The site on this HicA family addiction module toxin from Candidatus Daviesbacteria posed a problem of mixed chemistry. Its helical K10 and K17 placed positive charge near the greasy I13, its strands interspersed I23, V26 and Y31 with the polar D24, H25 and S27, and its loops contributed G28, S29 and Y46. An antibody Fv had to cover the hydrophobic groups while accommodating the charges among them. All structures and outcomes described here were computational predictions, and none was measured at the bench.

The target sequence was: MPKPPIVKPKDLIKALKRKGFVIDHVSGSHYVMYNEDKILRAVIAYHNKPIKRKTVMSILKSANISVEELKNLL

The starting design, numbered sequentially along each chain, was: VH: EVQLVESGGDLVKPGGSLKLSCAASGFTLSRYSMSWVRQTPDKRLEWVATILDNGNKTYYPDSVKGRFTISRDNAKNTLYLQMSSLKSEDSAMYYCARINNRLFYLMDYWGQGTLVTVSA VL: DIVMTQSPSSLTVTAGEKVTMSCTSSQSLYDEILEINYLTWYQQKPGQPPKVLIYWASTRYSGVPDRFTGSGSGTDFTLTISSVQAEDLAVYYCQNSNPPRSTFGGGTKLELK

Computed backbone of the complex, before any changes:
């Protein structure tokens, strides 16, 4: 299992936008993103620190994005 | 229809305490972030508290931090502002406001306000 | 905190005139993730709570007449009323609506002669 890169919330949100996800709404300090047909969902807590790798992996799984794909979207 | 009705405003002495209520109807309060905003006699608007829709995290400006507590009772669909150590500069009309998540923190509905007067 | 400065503090105009008022912020209100400006304009008529006129600097709220136009980005913002009507008699506030710490301008009072 390859390790995801170290990313901040801002970078991950930008990568998801490049993959075609859009920010649908905010919930608290969380950005809720969906893909075009709203089948895939990603929820990103916004802060200025790197996201824990377990959390990055969880988000990638819910967004159906591989680690290699993420590296290309950054 | 969306309605917000504030109550509990009163005349209190400096150092006193007061609890304001904001009854919400036409929407589920727990799904929204909510704020209190006050308008002083000189007509200036000042944000005084926010409670987020996710995790009940709260925020205050320095002017009221430690003295005011925002909370809500989701079963009663009611927002509260507990005020303590009140000062004359806290005299204002207090509004509650709903934050629209899809319009990214826009305060889209405001109540009518409840008047708080702090006087010796 | 972001300081919001409005000018002028008051205006007296004749119905039908064009009115322009300004709002400046001490820091940029542009959010590059959302691609919006956290600038909201409110209208407050006597005895009423504030009502949203314009959000994201330039988007009219539902039901707001098209004579109201918001413009600007970053730190400098303008509200324009193209032909003032009697019902526009109010105080107009700008707001930094960027959470968690929101701040308001001092207001511009619009009066008719």
């Amino acid at each position: 299992m390859p390790k995801p890169p170290i990313v901040k919330p801002k970078d991950l949100i930008k990568a998801l936008k490049r993959k075609g996800f859009v920010i649908d709404h905010v919930s608290g300090s969380h950005y809720v993103m969906y893909n075009e047909d709203k089948i895939l969902r990603a929820v990103i807590a916004y802060h200025n620190k790197p996201i824990k790798r377990k959390t990055v992996m969880s988000i990638l799984k819910s967004a159906n994005i591989s680690v290699e794909e993420l590296k290309n979207l950054l | 229809e969306v309605q917000l009705v504030e109550s509990g405003g009163d005349l209190v002495k400096p150092g006193g305490s007061l609890k304001l209520s904001c009854a919400a109807s036409g929407f589920t309060l727990s799904r929204y972030s909510m704020s209190w905003v006050r308008q002083t006699p000189d007509k200036r608007l000042e944000w005084v508290a926010t409670i987020l829709d996710n995790g009940n995290k709260t925020y205050y400006p320095d002017s009221v931090k430690g003295r005011f507590t925002i909370s809500r009772d989701n079963a009663k669909n009611t927002l509260y502002l507990q005020m303590s150590s009140l000062k004359s500069e806290d005299s204002a009309m207090y509004y509650c406001a709903r934050i629209n998540n899809r319009l990214f923190y826009l305060m889209d509905y405001w109540g009518q306000g409840t008047l708080v007067t702090v006087s010796a | 905190d972001i300081v919001m400065t409005q000018s002028p503090s008051s205006l007296t105009v004749t119905a039908g005139e064009k009115v322009t008022m300004s709002c400046t912020s001490s820091q940029s209100l542009y959010d590059e993730i959302l691609e919006i400006n956290y600038l909201t304009w409110y209208q407050q008529k006597p005895g009423q709570p504030p009502k949203v006129l314009i959000y994201w600097a330039s988007t009219r709220y539902s039901g707001v007449p098209d004579r109201f136009t918001g413009s600007g980005s970053g730190t400098d913002f303008t509200l324009t009323i193209s032909s003032v009507q009697a019902e526009d008699l109010a105080v107009y506030y700008c707001q930094n609506s960027n959470p968690p710490r929101s701040t308001f301008g001092g207001g511009t009072k619009l009066e008719l002669k």

Binder residues are marked heavy or light throughout. Initially, heavy CDR-H2 met the target's S27 and G28, heavy CDR-H3 lay along its I23 to G28, and light CDR-L1 covered its helix and nearby aromatic rings. Each candidate was made from, and compared with, the current lead.

Light I33D was likely, relative to the starting design, to be detrimental to binding. The isoleucine had rested against the target's K10, I13, Y31 and Y46, its backbone hydrogen-bonded to K17. With aspartate, no reliable pose emerged, suggesting that in this background a charge could not make up for the lost hydrophobic cover.

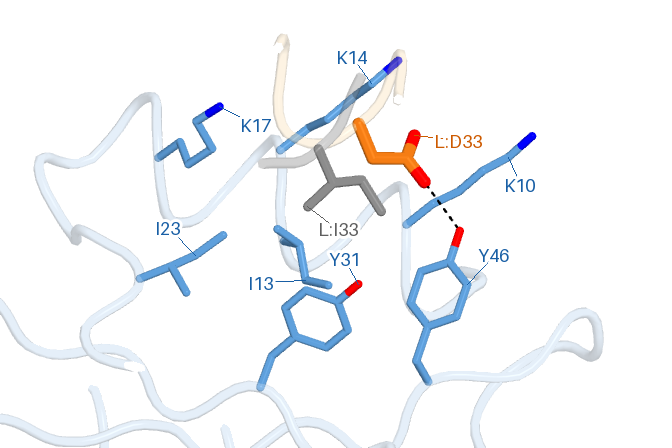
Light I33D near the target's K10, I13, Y31 and Y46, with the old side chain gray, the new one orange and target residues blue. The close-ups each come from a single predicted structure, whose polar contacts are dashed; the discussion ignores those that don't recur across predictions.

Predicted binding after heavy Y105F was, tentatively, unchanged. The phenylalanine still lay against the target's V26 but lacked the hydroxyl that had bonded to the G28 backbone, and heavy F104 lost touch with H25. Those contacts seemed dispensable, although the edit was not kept.

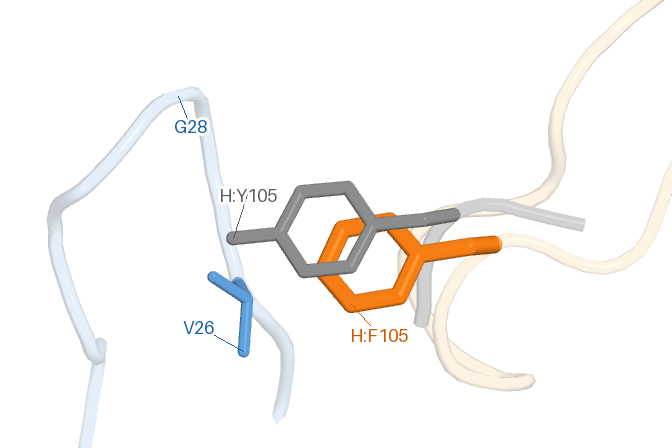
Heavy Y105F beside the target's V26 and G28.

Carrying light E32D/N98D, the modelled complex appeared less stable than the current lead. Light E32 had formed a salt bridge with the target's K10, whereas light N98, in CDR-L3, had no lasting contact. The candidate could not be placed with confidence. Shorter reach or added negative charge might have been responsible, but the edits were not separated.

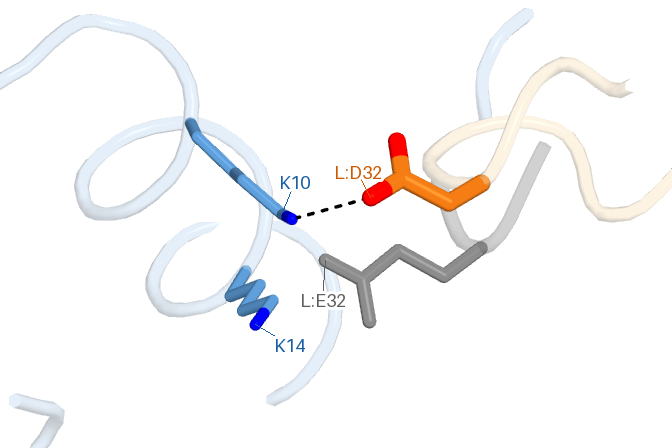
Light E32D beside the target's K10 and K14.

As for heavy Y105F with light Y38L, the binder was predicted to end up binding better. Heavy F105 again kept the target's V26 and gave up the bond to G28, while light position 38 made no steady contact with either side chain. Since heavy Y105F alone had been neutral, the gain probably required the leucine, perhaps through an effect on loop shape that the contacts did not reveal. Both edits were carried forward.

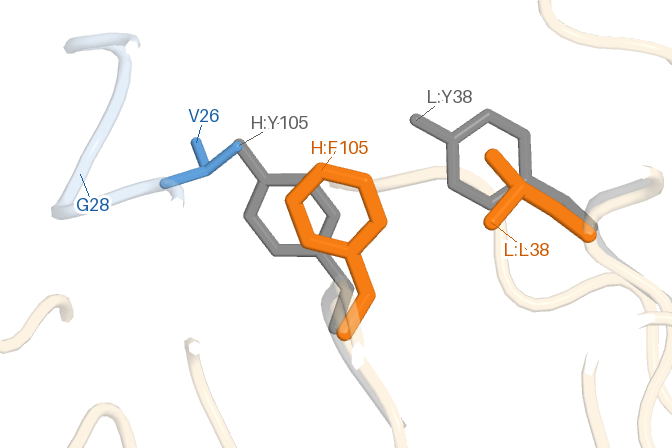
Heavy Y105F and light Y38L, with the target's V26 and G28.

Heavy R102K rendered the binder neither more nor less potent in the prediction. Lysine preserved the positive charge and the packing against the target's H25, but not the salt bridge to D24, which therefore seemed inessential. The current lead retained arginine.

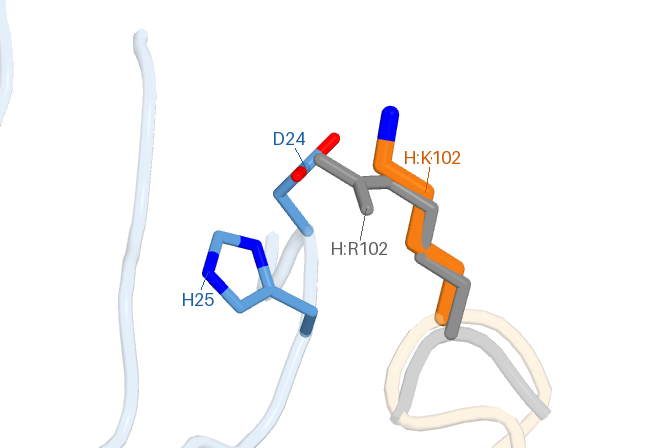
Heavy R102K beside the target's D24 and H25.

Heavy N101T with light E32T was likely to be strongly detrimental to binding. Heavy N101 had touched the target's H25 and paired backbone to backbone with V26, and light E32 had bridged to K10. No dependable pose remained. A branched threonine might have disturbed the backbone pairing, though the lost charge could also have contributed.

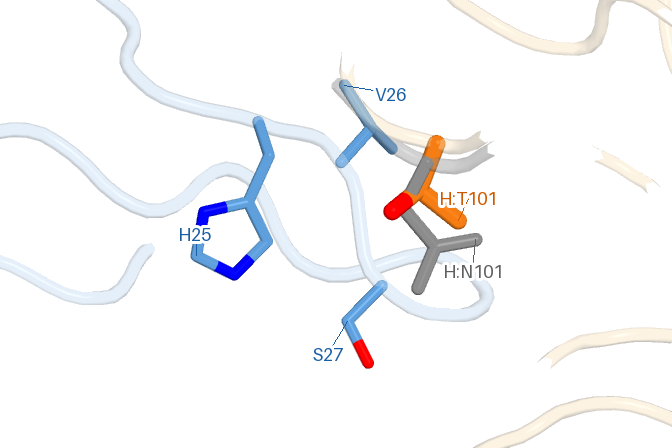
Heavy N101T beside the target's H25, V26 and S27.

Predicted binding after light I33D, now made in the current lead, was sharply reduced. The isoleucine's packing on the target's K10, I13, Y31 and Y46 again gave way to an uncertain pose, so the edits already adopted had evidently not made room for aspartate.

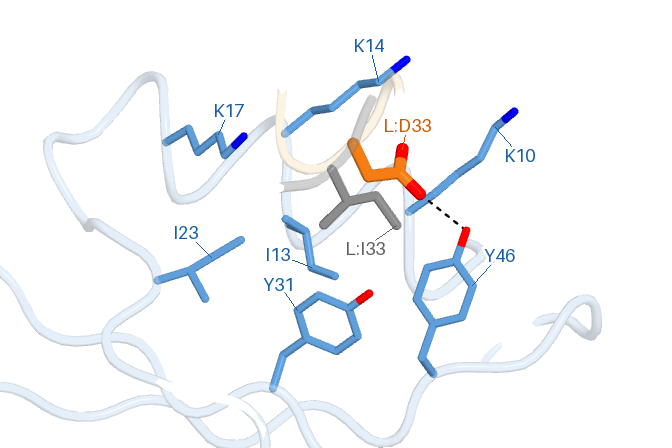
Light I33D among the target's K10, I13, K17, Y31 and Y46.

Carrying light I33D/I36K, the modelled complex appeared more stable than the current lead. Light D33 took over the salt bridge to the target's K10 from light E32, and kept the packing on I13 and Y31 and the backbone bond to K17. Heavy L52 gained contact with S29 and heavy F105 with Y46, while heavy D53 lost its bond to S27 and heavy F104 its contact with V26.

Light position 36 had no steady target contact before or after, yet its lysine was all that distinguished this candidate from the previous one. It may have offset the charge of a loop already holding light D31, E32 and E35, allowing the aspartate to settle. Both edits were retained.

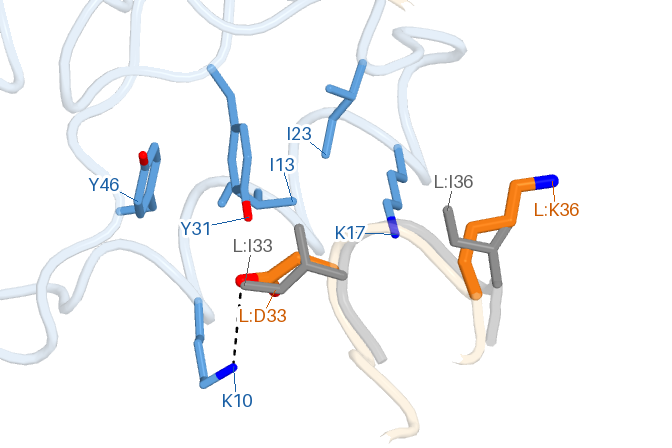
Light I33D/I36K, with the target's K10, I13, K17 and Y31.

As for heavy L52R with light L34V, the binder was predicted to end up binding far worse. Heavy L52 had lain over the target's G28 and S29, and light L34 against I23 and Y31. The pose became unreliable, plausibly because arginine fitted the small loop poorly, because valine fell short of the hydrophobic patch, or both.

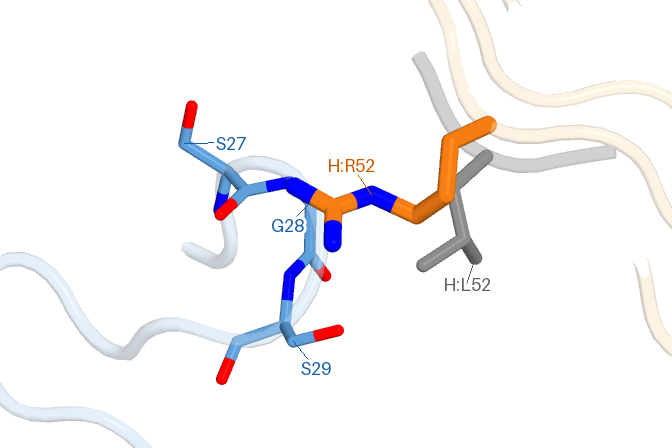
Heavy L52R, laid onto the earlier design's pose, near the target's S27, G28 and S29.

Heavy R102G with light D31E rendered the binder much less potent in the prediction. The arginine had engaged the target's D24 and H25, while light D31 only grazed Y31. No convincing pose was found. Unlike the tolerated lysine, glycine removed both packing and charge and could have loosened CDR-H3, but its effect was not isolated.

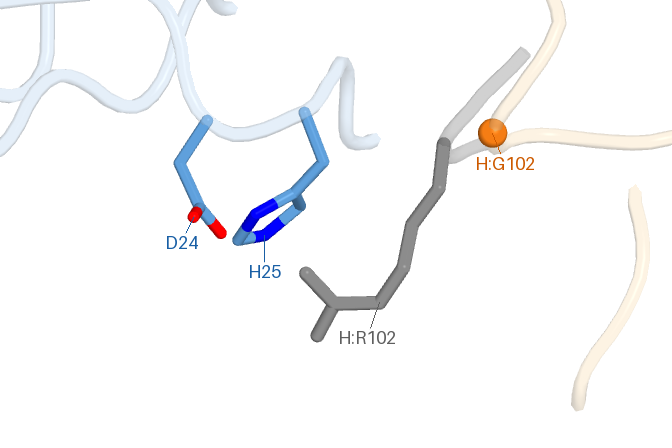
Heavy R102G beside the target's D24 and H25.

Heavy N54Y was likely to be detrimental to binding. The asparagine had merely brushed the target's S27 and G28, whereas tyrosine reached H30. Heavy D53 regained S27, light E32 regained K10, and light D33 bonded to Y46. However, heavy N101 lost its backbone pairing with V26, heavy L52 left S29 and heavy F105 left Y46. The bulky ring seemed to shift the interface at a net cost.

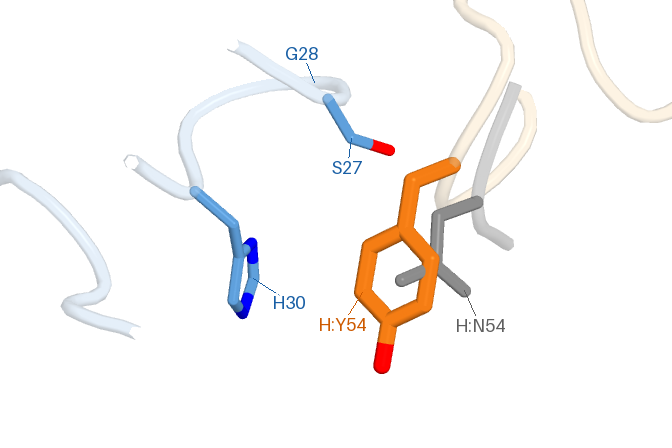
Heavy N54Y near the target's S27, G28 and H30.

Predicted binding after heavy L52F/Y59D was, tentatively, reduced. Phenylalanine kept the leucine's contact with the target's G28 but not S29, and aspartate lost the tyrosine's faint contact with that same serine. Although heavy D53 recovered its bond to S27, this apparently did not compensate for uncovering the loop.

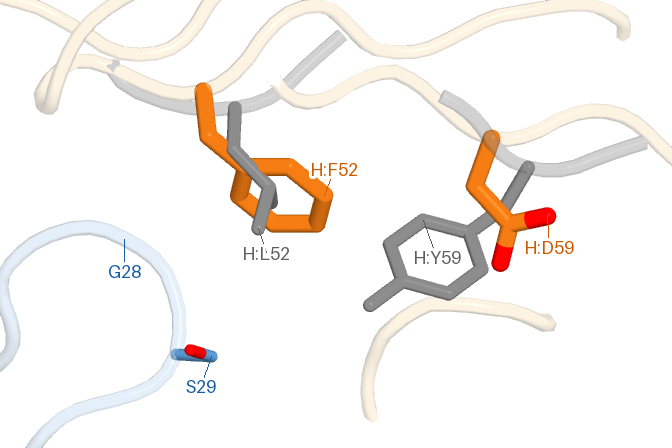
Heavy L52F/Y59D beside the target's G28 and S29.

Carrying light D33G/L34G, the modelled complex appeared far less stable than the current lead and had no well-defined pose. The glycines removed the side chains that had bridged to the target's K10 and covered I13, I23 and Y31, and probably made CDR-L1 more flexible as well.

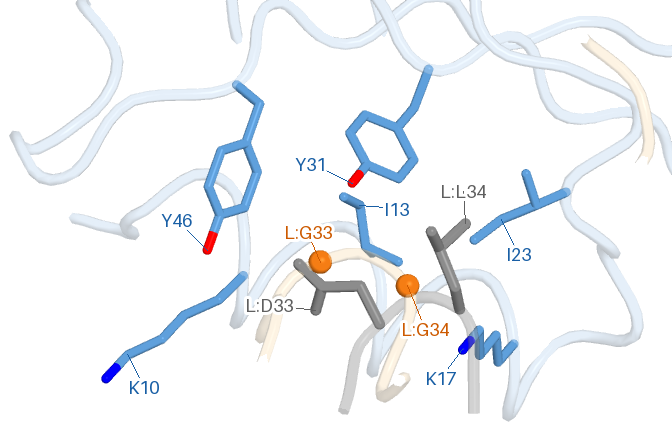
Light D33G/L34G near the target's K10, I13, I23 and Y31.

As for heavy D53N, the binder was predicted to end up binding far worse. The aspartate had hydrogen-bonded to the backbone of the target's G28, and its neutral counterpart yielded no trustworthy pose. Because size hardly changed, the carboxylate itself seemed to matter, perhaps as the stronger acceptor for a backbone NH.

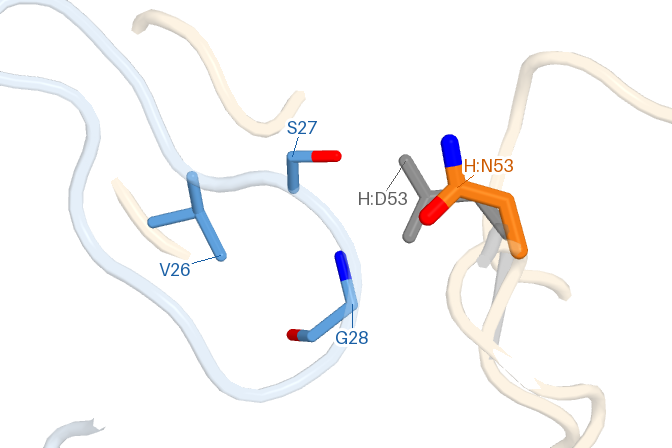
Heavy D53N, laid onto the earlier design's pose, near the target's V26, S27 and G28.

Heavy Y59P/N101W rendered the binder much less potent in the prediction. Heavy Y59 had only skimmed the target's S29, while heavy N101 had paired with the V26 backbone. The candidate could not be positioned reliably. Tryptophan might have crowded that pairing, or proline might have distorted CDR-H2.

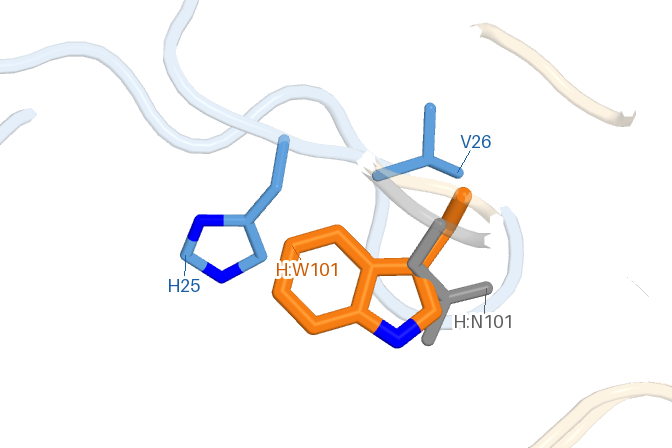
Heavy N101W, laid onto the earlier design's pose, near the target's H25 and V26.

Heavy K57E was likely to be beneficial for binding. The lysine had made no lasting contact, whereas glutamate hydrogen-bonded to the target's S29. Heavy N54 also settled against G28, although heavy R102 left H25. An acceptor for the serine, and perhaps less positive charge facing a lysine-rich target, could explain the gain. The edit joined the current lead.

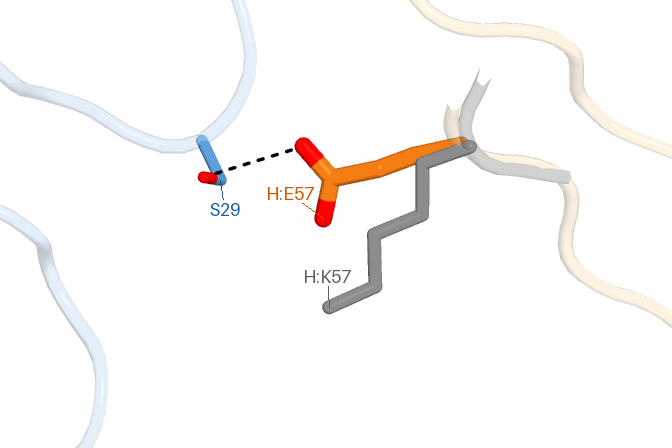
Heavy K57E beside the target's S29.

Predicted binding after light D33L was, tentatively, reduced. Leucine kept the contacts with the target's I13, Y31 and K17 and added Y46, but forfeited the salt bridge to K10. Heavy D53 regained S27, while heavy L52 and E57 lost S29 and heavy F104 lost H25. With light K36 present, charge seemed more valuable here than additional hydrophobic packing.

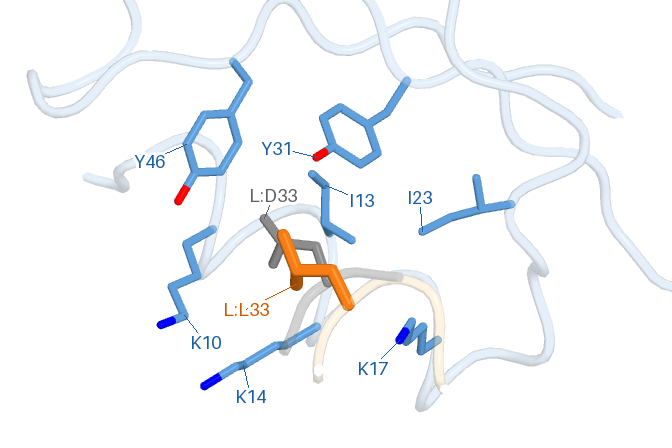
Light D33L among the target's K10, I13, Y31 and Y46.

The best design overall thus carried heavy K57E/Y105F and light I33D/I36K/Y38L. It was predicted to bind far better than the starting design, although confidence in its interface was only moderate.

Its sequences were: VH: EVQLVESGGDLVKPGGSLKLSCAASGFTLSRYSMSWVRQTPDKRLEWVATILDNGNETYYPDSVKGRFTISRDNAKNTLYLQMSSLKSEDSAMYYCARINNRLFFLMDYWGQGTLVTVSA VL: DIVMTQSPSSLTVTAGEKVTMSCTSSQSLYDEDLEKNLLTWYQQKPGQPPKVLIYWASTRYSGVPDRFTGSGSGTDFTLTISSVQAEDLAVYYCQNSNPPRSTFGGGTKLELK

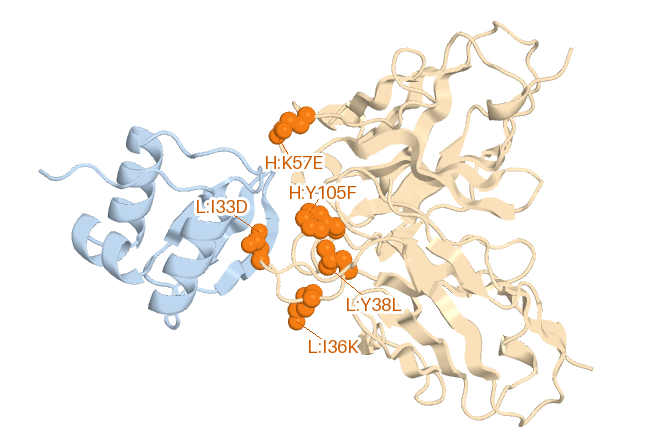
The final complex, with the target pale blue, the binder pale orange and side chains that differ from the start as orange spheres.

Taken together, the predictions favored acidic groups at both ends of the site and hydrophobic cover between them. At the target's G28 and S29, they favored carboxylates at heavy 53 and 57, leucine at heavy 52 and a small residue at heavy 54. Along the strand, heavy N101 supplied backbone pairing with V26, heavy 102 accepted either arginine or lysine, and aromatic rings at heavy 104 and 105 covered I23 to V26. Light L34 covered the target's I23 and Y31, light E35 paired with K17, and light D33 paired with K10, although that aspartate was favored only alongside light K36. Light L38 also seemed to help from outside the interface.

The predictions argued against neutralizing heavy D53, enlarging heavy N54 to tyrosine, or introducing light D33 without its accompanying lysine. Less certainly, because these edits came in pairs, they disfavored glycine at contact positions, bulkier residues at heavy 52, and replacement of heavy N101 or light L34.